The target is a DUF1499 domain-containing protein from Alphaproteobacteria.

Target sequence: MDFKTFKLTRKPNQFLIAPEGHCQNATPHAAPKTYSVDAQKLEDTFADVALAEPRVTRKQADDGQREFVQRSALMRFPDTITFEAMDLGDGSSTFAIYSRSKVGHSDLGVNRKRIESWLKKLDAALT

Starting nanobody, numbered sequentially along the chain: QVQLQESGGGLVQAGGSLRLSCAASGNISSINAMGWYRQAPGKEREFVAAIFSNGYTNYADSVKGRFTISRDNAKNTVYLQMNSLKPEDTAVYYCASGGRRYWGQGTQVTVSS

Predicted complex (target, then binder):
Amino acid sequence: MDFKTFKLTRKPNQFLIAPEGHCQNATPHAAPKTYSVDAQKLEDTFADVALAEPRVTRKQADDGQREFVQRSALMRFPDTITFEAMDLGDGSSTFAIYSRSKVGHSDLGVNRKRIESWLKKLDAALT
Amino acid sequence: QVQLQESGGGLVQAGGSLRLSCAASGNISSINAMGWYRQAPGKEREFVAAIFSNGYTNYADSVKGRFTISRDNAKNTVYLQMNSLKPEDTAVYYCASGGRRYWGQGTQVTVSS
């Protein structure tokens, strides 16, 4: 996906974290942390966190991105998660992440809770 | 570049145990987790277990309580202790790391009924 140009929908079934200026046509819901690892290690560690979660599968993604689908336990509804790591030029890195539901109007906060949970695990895996 | 080498597969009767090993070599500082995946004939490769360098672990629901992943940091080796084996555990078991950029060759586990 193209973080620079995409637009958020008006549905409350999505959550976006991105650095200032990374999204030109969408306002992120939160800002990302920075990490004392390069972008490749950040990306790989995030993928290991995501793929260890229940009902998560890898999806084909654009260059420099990792993309995953998590299906709900009962109804198998798919949510898509796109992660993009980027180098900051000093050996550190940051990220953009977008989690959204394919179906329905509201996700009852599921996409936000997923991102918060997975990022806590990412932090724990990198400390 | 990271290389992963599995060992410890074999034939075992249902209810038995096996211990798999995965030795990592090369640029080990570039990876933060090692894990096990398995592929039965005619099925997609599925997650089994993972361990992170800080000791955090995760398991597939189908193996919780029966399989244990552990790490020997001095040897850069990860172990999968498989207890109470069932015929449905029959698969090729693969070690993977670096967000699944690196894979071992696979080791066959066959559980007879």
């Amino acid at each position: 996906m193209d973080f620079k140009t995409f637009k958020l929908t008006r549905k409350p079934n999505q959550f976006l974290i991105a650095p200032e200026g990374h999204c030109q046509n969408a306002t992120p819901h939160a800002a990302p942390k920075t990490y004392s690892v390069d972008a490749q290690k950040l990306e790989d560690t995030f993928a290991d966190v995501a793929l260890a979660e229940p009902r998560v599968t890898r999806k084909q993604a654009d260059d420099g991105q990792r993309e995953f689908v998590q299906r709900s336990a009962l109804m198998r509804f798919p949510d898509t998660i796109t992660f993009e790591a980027m180098d900051l030029g000093d050996g550190s890195s940051t990220f953009a992440i977008y989690s959204r539901s394919k179906v329905g109007h509201s996700d009852l906060g599921v996409n936000r809770k997923r991102i918060e949970s997975w990022l806590k695990k990412l932090d724990a895996a990198l400390t | 570049q990271v290389q992963l080498q599995e060992s410890g597969g074999g034939l075992v009767q249902a209810g038995g145990s096996l211990r798999l090993s995965c030795a990592a070599s090369g640029n080990i500082s570039s990876i933060n987790a090692m894990g096990w995946y398995r592929q039965a004939p005619g099925k997609e490769r599925e997650f089994v277990a993972a361990i992170f360098s800080n000791g955090y672990t995760n398991y597939a629901d189908s193996v919780k309580g029966r399989f244990t992943i552990s790490r020997d940091n001095a040897k850069n080796t990860v172990y999968l202790q498989m207890n109470s084996l069932k015929p449905e555990d029959t698969a090729v078991y693969y070690c993977a790391s670096g967000g699944r950029r690196y894979w071992g060759q696979g080791t066959q586990v066959t559980v007879s009924s």

All structures and binding outcomes described here are predicted by computation, and none has been measured in an assay.

The first candidate carries Gly98Glu, in CDR3 of the nanobody, and is predicted to impair binding relative to the starting design. Gly98 lies at the very edge of contact with Asp44, Asp48 and Arg66 of the target. With glutamate there, the complex cannot be modelled reliably. A carboxylate beside two aspartates may be repelled, though there may simply be no room for a side chain.

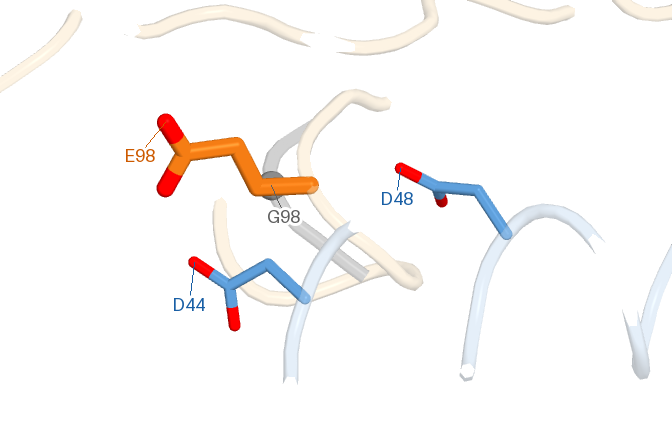
Gly98Glu laid onto the starting pose near target Asp44 and Asp48, with the old residue in gray, the new one in orange and target residues in blue. Throughout, dashed lines are the polar contacts of just the one model drawn; the description keeps to bonds found in a majority of the models.

Gly98Leu puts an uncharged residue at the same position, and it too is predicted to diminish binding. The glycine's faint contacts again give way to an uncertain docking arrangement. Since leucine fares poorly without any charge, crowding or the loss of glycine's backbone freedom is a better common explanation than repulsion.

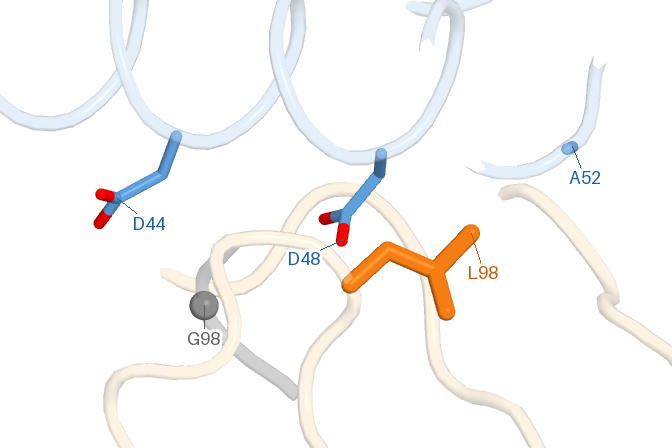
Gly98Leu laid onto the starting pose, with target Asp44, Asp48 and Ala52.

Further along CDR3, Arg101Asn is predicted to impair binding. The arginine rests against target Gln40 and forms a salt bridge with Asp44, although it also lies near the positive charge of target Arg66. Asparagine is shorter and neutral, and the candidate has no dependable binding geometry. The salt bridge and packing appear to be worth more than any relief from the like charge.

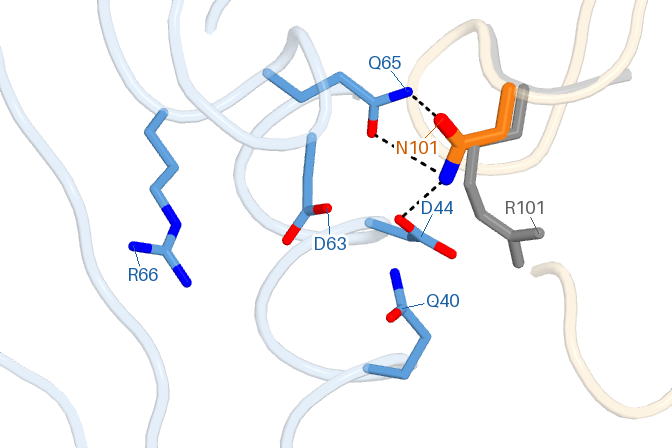
Arg101Asn, with target Gln40, Asp44 and Arg66 among the residues shown.

In CDR1, Asn32Phe is expected to diminish binding. Asn32 makes a hydrogen bond to the backbone of target Ala125, in a helix near the end of the chain. A phenyl ring cannot form that bond and needs more space, and the model leaves the nanobody's placement unresolved.

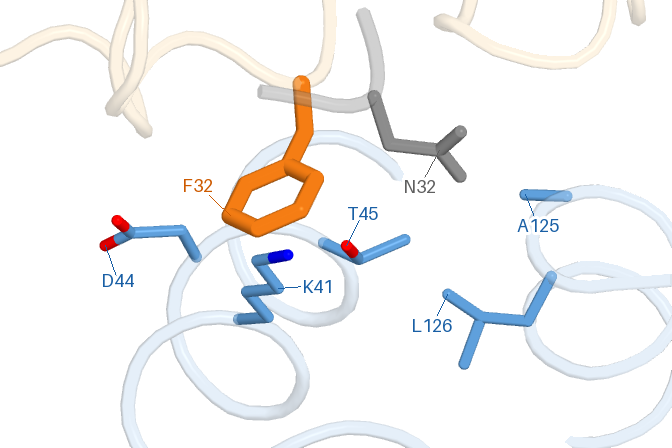
Asn32Phe beside target Lys41, Thr45 and Ala125.

For Asn54Met, in CDR2, the prediction is impaired binding. Asn54 is hydrogen-bonded to the backbone of target Ala124, next to the residue that Asn32 engages. Methionine offers a flexible, largely nonpolar chain in place of the amide, and no trustworthy complex emerges. Exposed backbone at the end of a helix often accepts a polar partner, which may be what the mutation takes away.

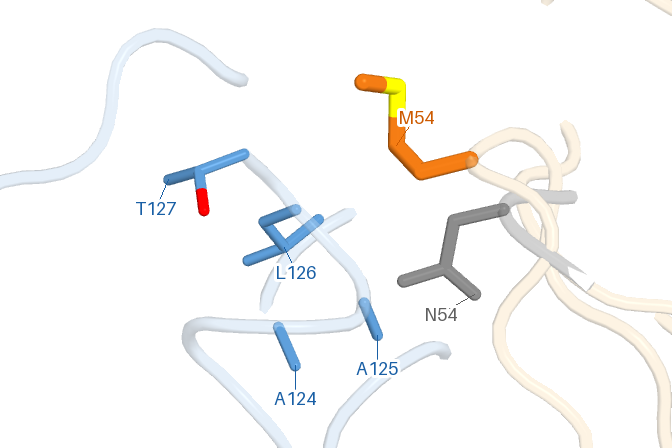
Asn54Met near target Ala124, Ala125 and Leu126.

Asn32Glu returns to CDR1 with an acidic side chain and is predicted to diminish binding. Where asparagine bonds to the backbone of target Ala125, glutamate yields no well-defined interface. An amide can donate a hydrogen bond to a backbone carbonyl, whereas a carboxylate can only accept one, so polarity alone is probably not enough here.

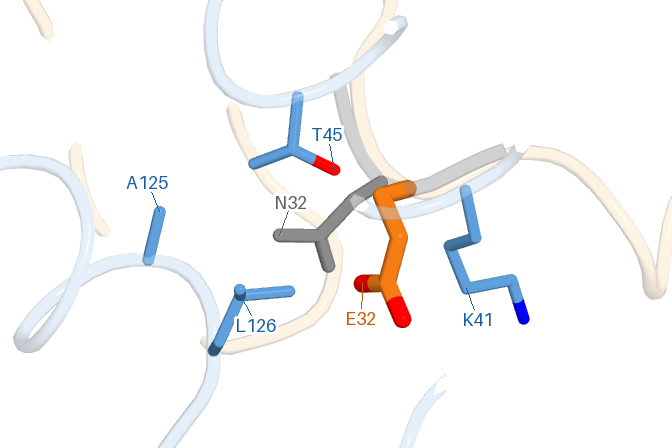
Asn32Glu with target Lys41, Thr45, Ala125 and Leu126.

The CDR2 mutation Phe52Val is predicted to impair binding severely. The nanobody's Phe52 lies against target Asp48, Val49 and Ala125, spanning two helical segments. Valine is also hydrophobic but has much less reach, and the modelled docking becomes unreliable. The broad ring probably fills a space that a small branched side chain leaves open.

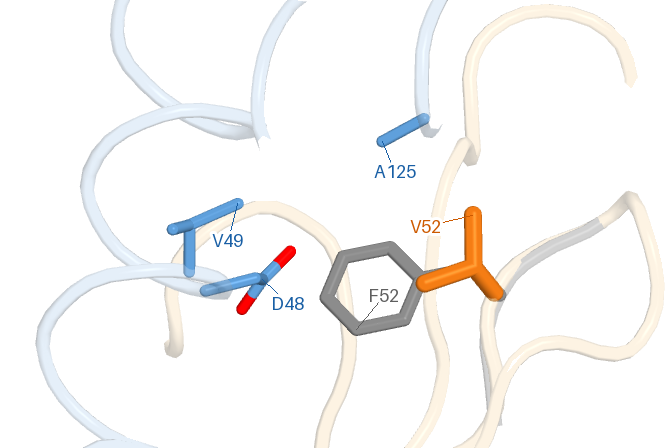
Phe52Val laid onto the starting pose, with target Asp48, Val49 and Ala125.

With Asn54Phe, predicted binding diminishes. Like methionine, phenylalanine cannot replace the side-chain hydrogen bond to the backbone of target Ala124, and the bound arrangement is again in doubt. That a flexible chain and a rigid ring both fall short suggests that the small polar group matters more here than added nonpolar surface.

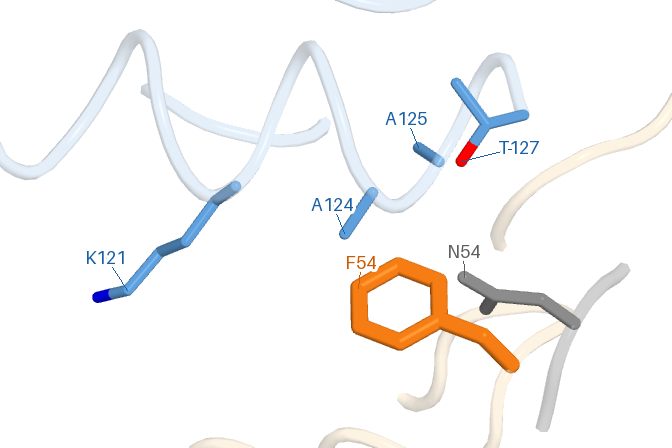
Asn54Phe near target Lys121, Ala124 and Ala125.

Gly99Arg, in CDR3, is predicted to diminish binding sharply. Gly99 uses its backbone to form hydrogen bonds with target Asp48 and Arg66, which brings the loop close to the target surface. Arginine might seem a good match for the nearby aspartates, yet the candidate finds no convincing position on the target. A side chain probably interferes with that close approach.

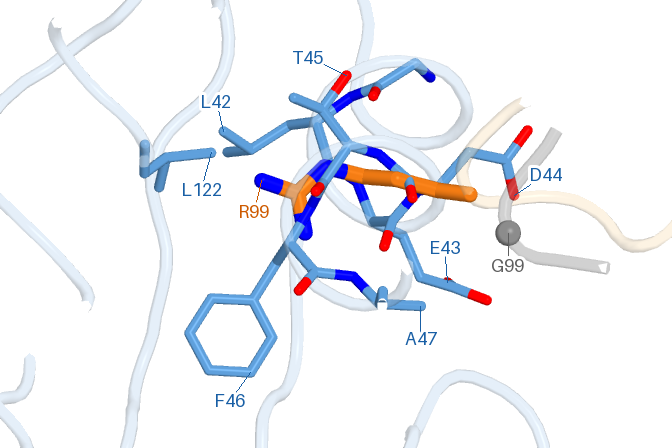
Gly99Arg laid onto the starting pose, with target Glu43, Asp44, Thr45 and Ala47 among the residues shown.

Asn32Tyr is also predicted to impair binding, and by a wide margin. Tyrosine has a hydroxyl that can donate a hydrogen bond, but it sits much farther from the main chain than the amide that reaches target Ala125. The complex is left undetermined. Taken together, the three replacements suggest that position 32 needs both a compact shape and a suitably placed donor.

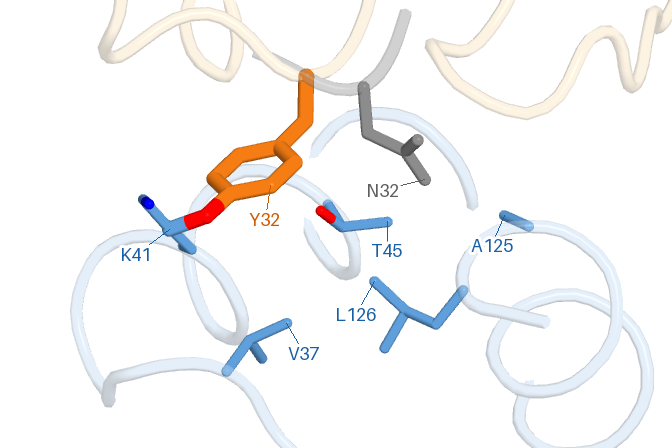
Asn32Tyr beside target Lys41, Thr45 and Ala125.

Ser29Arg, also in CDR1, is predicted to boost binding, and this candidate becomes the current lead. Serine and arginine make the same hydrogen bond to target Lys41 through their backbone, so the bond survives the exchange. The new side chain has no direct contact of its own, while the nanobody's Asn54 gains packing against target Ala125. A small shift in seating may be involved, but the contacts do not clearly explain the gain.

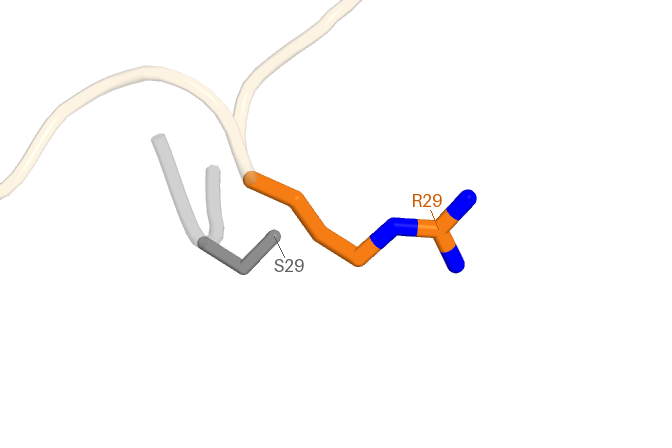
Ser29Arg, with no target residue close enough to be drawn.

Added to this lead, the CDR1 mutation Ala33His is predicted to impair binding greatly. The methyl group of Ala33 sits against target Asp48. Histidine could in principle bond to an aspartate, but no reliable complex is obtained with it. The imidazole ring is probably too large for a space that a methyl group already fills.

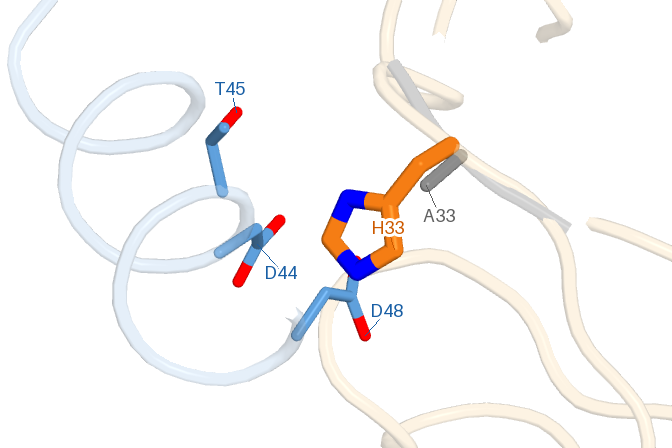
Ala33His laid onto the lead's pose, with target Asp44, Thr45 and Asp48.

Gly99Ala adds only a methyl group to CDR3, yet the predicted result is strongly diminished binding. The glycine's backbone hydrogen bonds to the target give way to a docking arrangement too uncertain to interpret. With alanine and arginine both so costly, the position seems to need glycine itself, for its small size or for the backbone angles it allows.

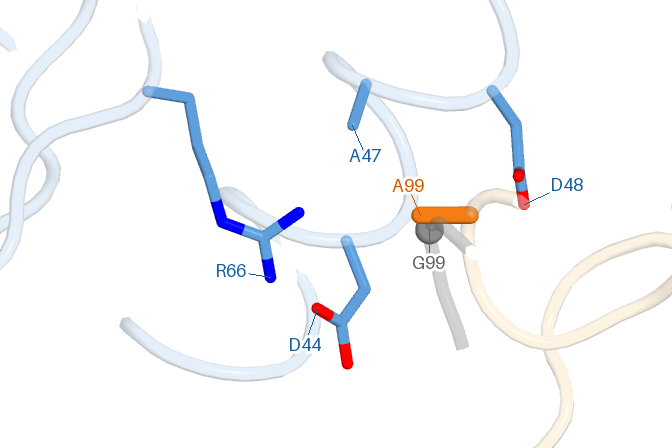
Gly99Ala with target Asp44, Ala47, Asp48 and Arg66.

Next door, Gly98Asn is expected to impair binding heavily. Glycine only grazes target Asp44, Asp48 and Arg66, and an amide that could bond to them instead leaves the nanobody without a settled position. Acidic, hydrophobic and neutral polar replacements all lose ground, which points to a constraint of space or loop shape. A residue with little direct contact is not necessarily free to change.

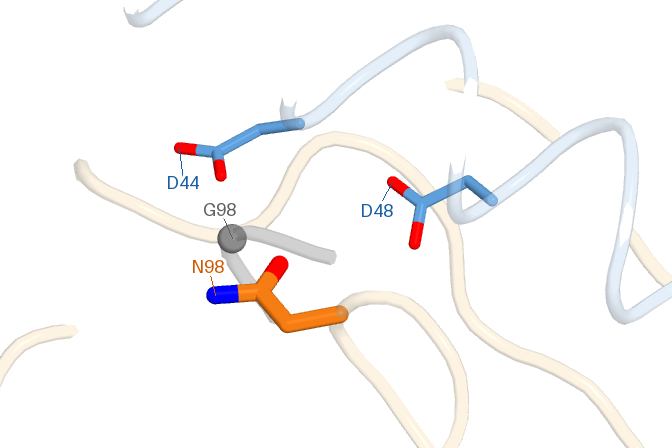
Gly98Asn near target Asp44 and Asp48.

In CDR2, Asn58Ala is predicted to improve binding, so it joins Ser29Arg in the current lead. The asparagine lies against target Ala52, which the shorter alanine only just reaches. Elsewhere, the nanobody's Asn32 gains contact with target Thr45, and its Phe52 trades target Thr45 and Ala125 for Ala52. Its Asn54 also gives up its packing on Ala125. Removing a polar group from beside a nonpolar one may let the surfaces settle more comfortably, although this mixture of gains and losses leaves the cause uncertain.

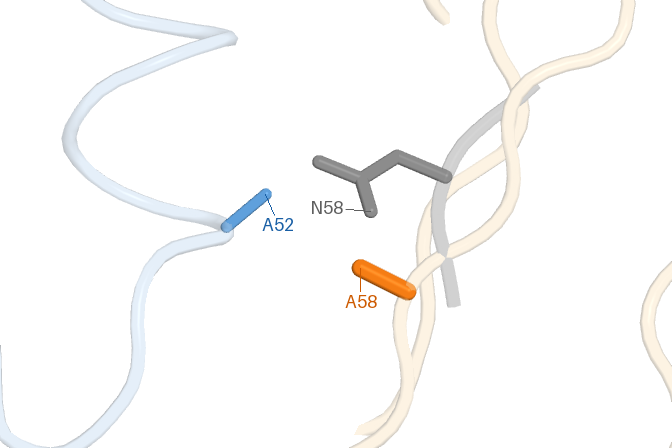
The nanobody's Asn58Ala opposite target Ala52.

The CDR3 mutation Arg100Phe is predicted to boost binding substantially, and it is carried into the current lead. Arg100 rests on target Leu51 but holds its positive charge close to target Arg58, on a strand. Phenylalanine keeps the leucine contact and packs against Arg58 as well. The likely benefit is that a repulsion is replaced by an aromatic face, which suits both a leucine and an arginine. In the nanobody framework, Tyr37 now also meets Leu51, and in CDR3 the backbone of Gly98 gains a hydrogen bond to Asp48. The gain comes even though framework Arg45 now lies near the like charge of target Arg58.

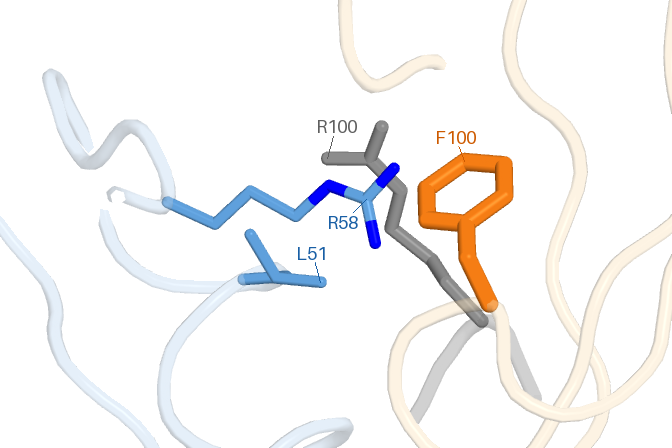
Arg100Phe with target Leu51 and Arg58.

Gly99His, made on this lead, is predicted to diminish binding markedly. The glycine backbone bonds to target Asp48, Arg58 and Arg66. Histidine keeps the links to Asp48 and Arg58 and adds packing and a hydrogen bond with Asp44, but loses Arg66. The nanobody's Asn32 gains hydrogen bonds to target Lys41 and Asp48, and its Asn54 gains one to the backbone of Ala125. Meanwhile Arg29 loses its bond to Lys41, Tyr37 leaves Leu51, and Arg45 moves away from target Arg58. As with alanine and arginine, a side chain here seems to disturb the close fit of the loop, and the new hydrogen bonds do not compensate.

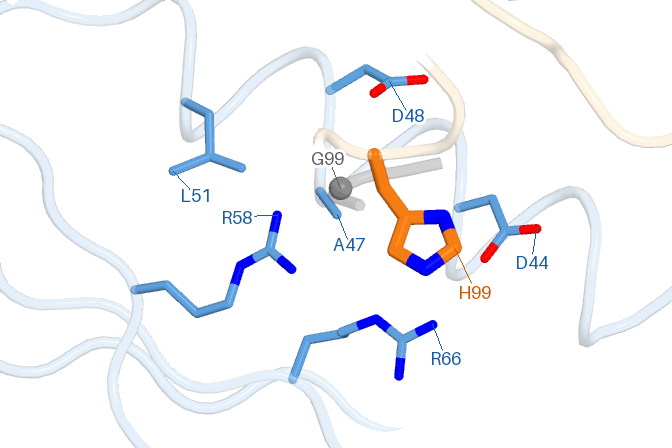
Gly99His with target Asp44, Asp48, Arg58 and Arg66 among the residues shown.

The best design overall is Ser29Arg/Asn58Ala/Arg100Phe. Its interface is modelled with confidence, and it is predicted to bind far better than the starting nanobody.

Final sequence: QVQLQESGGGLVQAGGSLRLSCAASGNIRSINAMGWYRQAPGKEREFVAAIFSNGYTAYADSVKGRFTISRDNAKNTVYLQMNSLKPEDTAVYYCASGGFRYWGQGTQVTVSS

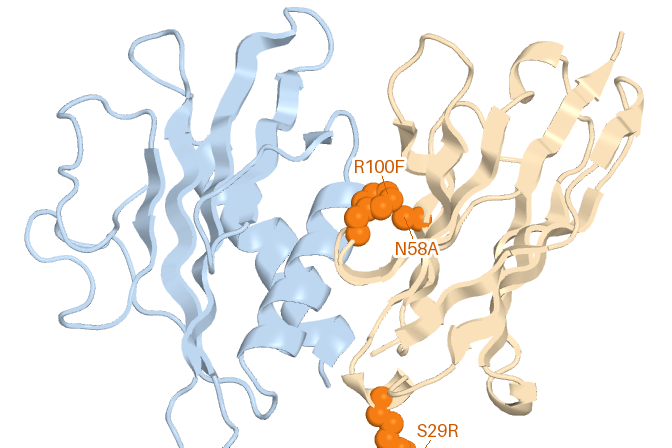
The whole final complex, with the target in pale blue, the nanobody in pale orange and the side chains that differ from the start as orange spheres.

Against this target, the predictions favor a binder that fits closely along the helical surface from Gln40 to Ala52, with CDR3 reaching the strand residues Arg58 and Arg66. In that loop they favor glycine at 98 and 99, whose backbones bond to target Asp48 and Arg66. They also favor phenylalanine at 100, against target Leu51 and Arg58, and arginine at 101, which in the final design forms salt bridges with target Glu43 and Asp44.

In the other loops, the preferred residues are an aromatic ring at 52 over target Asp48 and Val49, small alanines at 33 and 58, and asparagines at 32 and 54 that bond to the backbone of target Ala125 and Ala124. Arginine is favored over serine at 29, though the contact with target Lys41 there is made by the backbone. Framework Tyr37 and Phe47 complete the nonpolar packing around target Leu51 and Ala52. The predictions argue against adding side chains at 98 or 99, adding bulk at 33, shrinking the ring at 52, removing the charge at 101, replacing either asparagine at 32 or 54 with a larger residue, and keeping a positive charge at 100 beside the target's Arg58.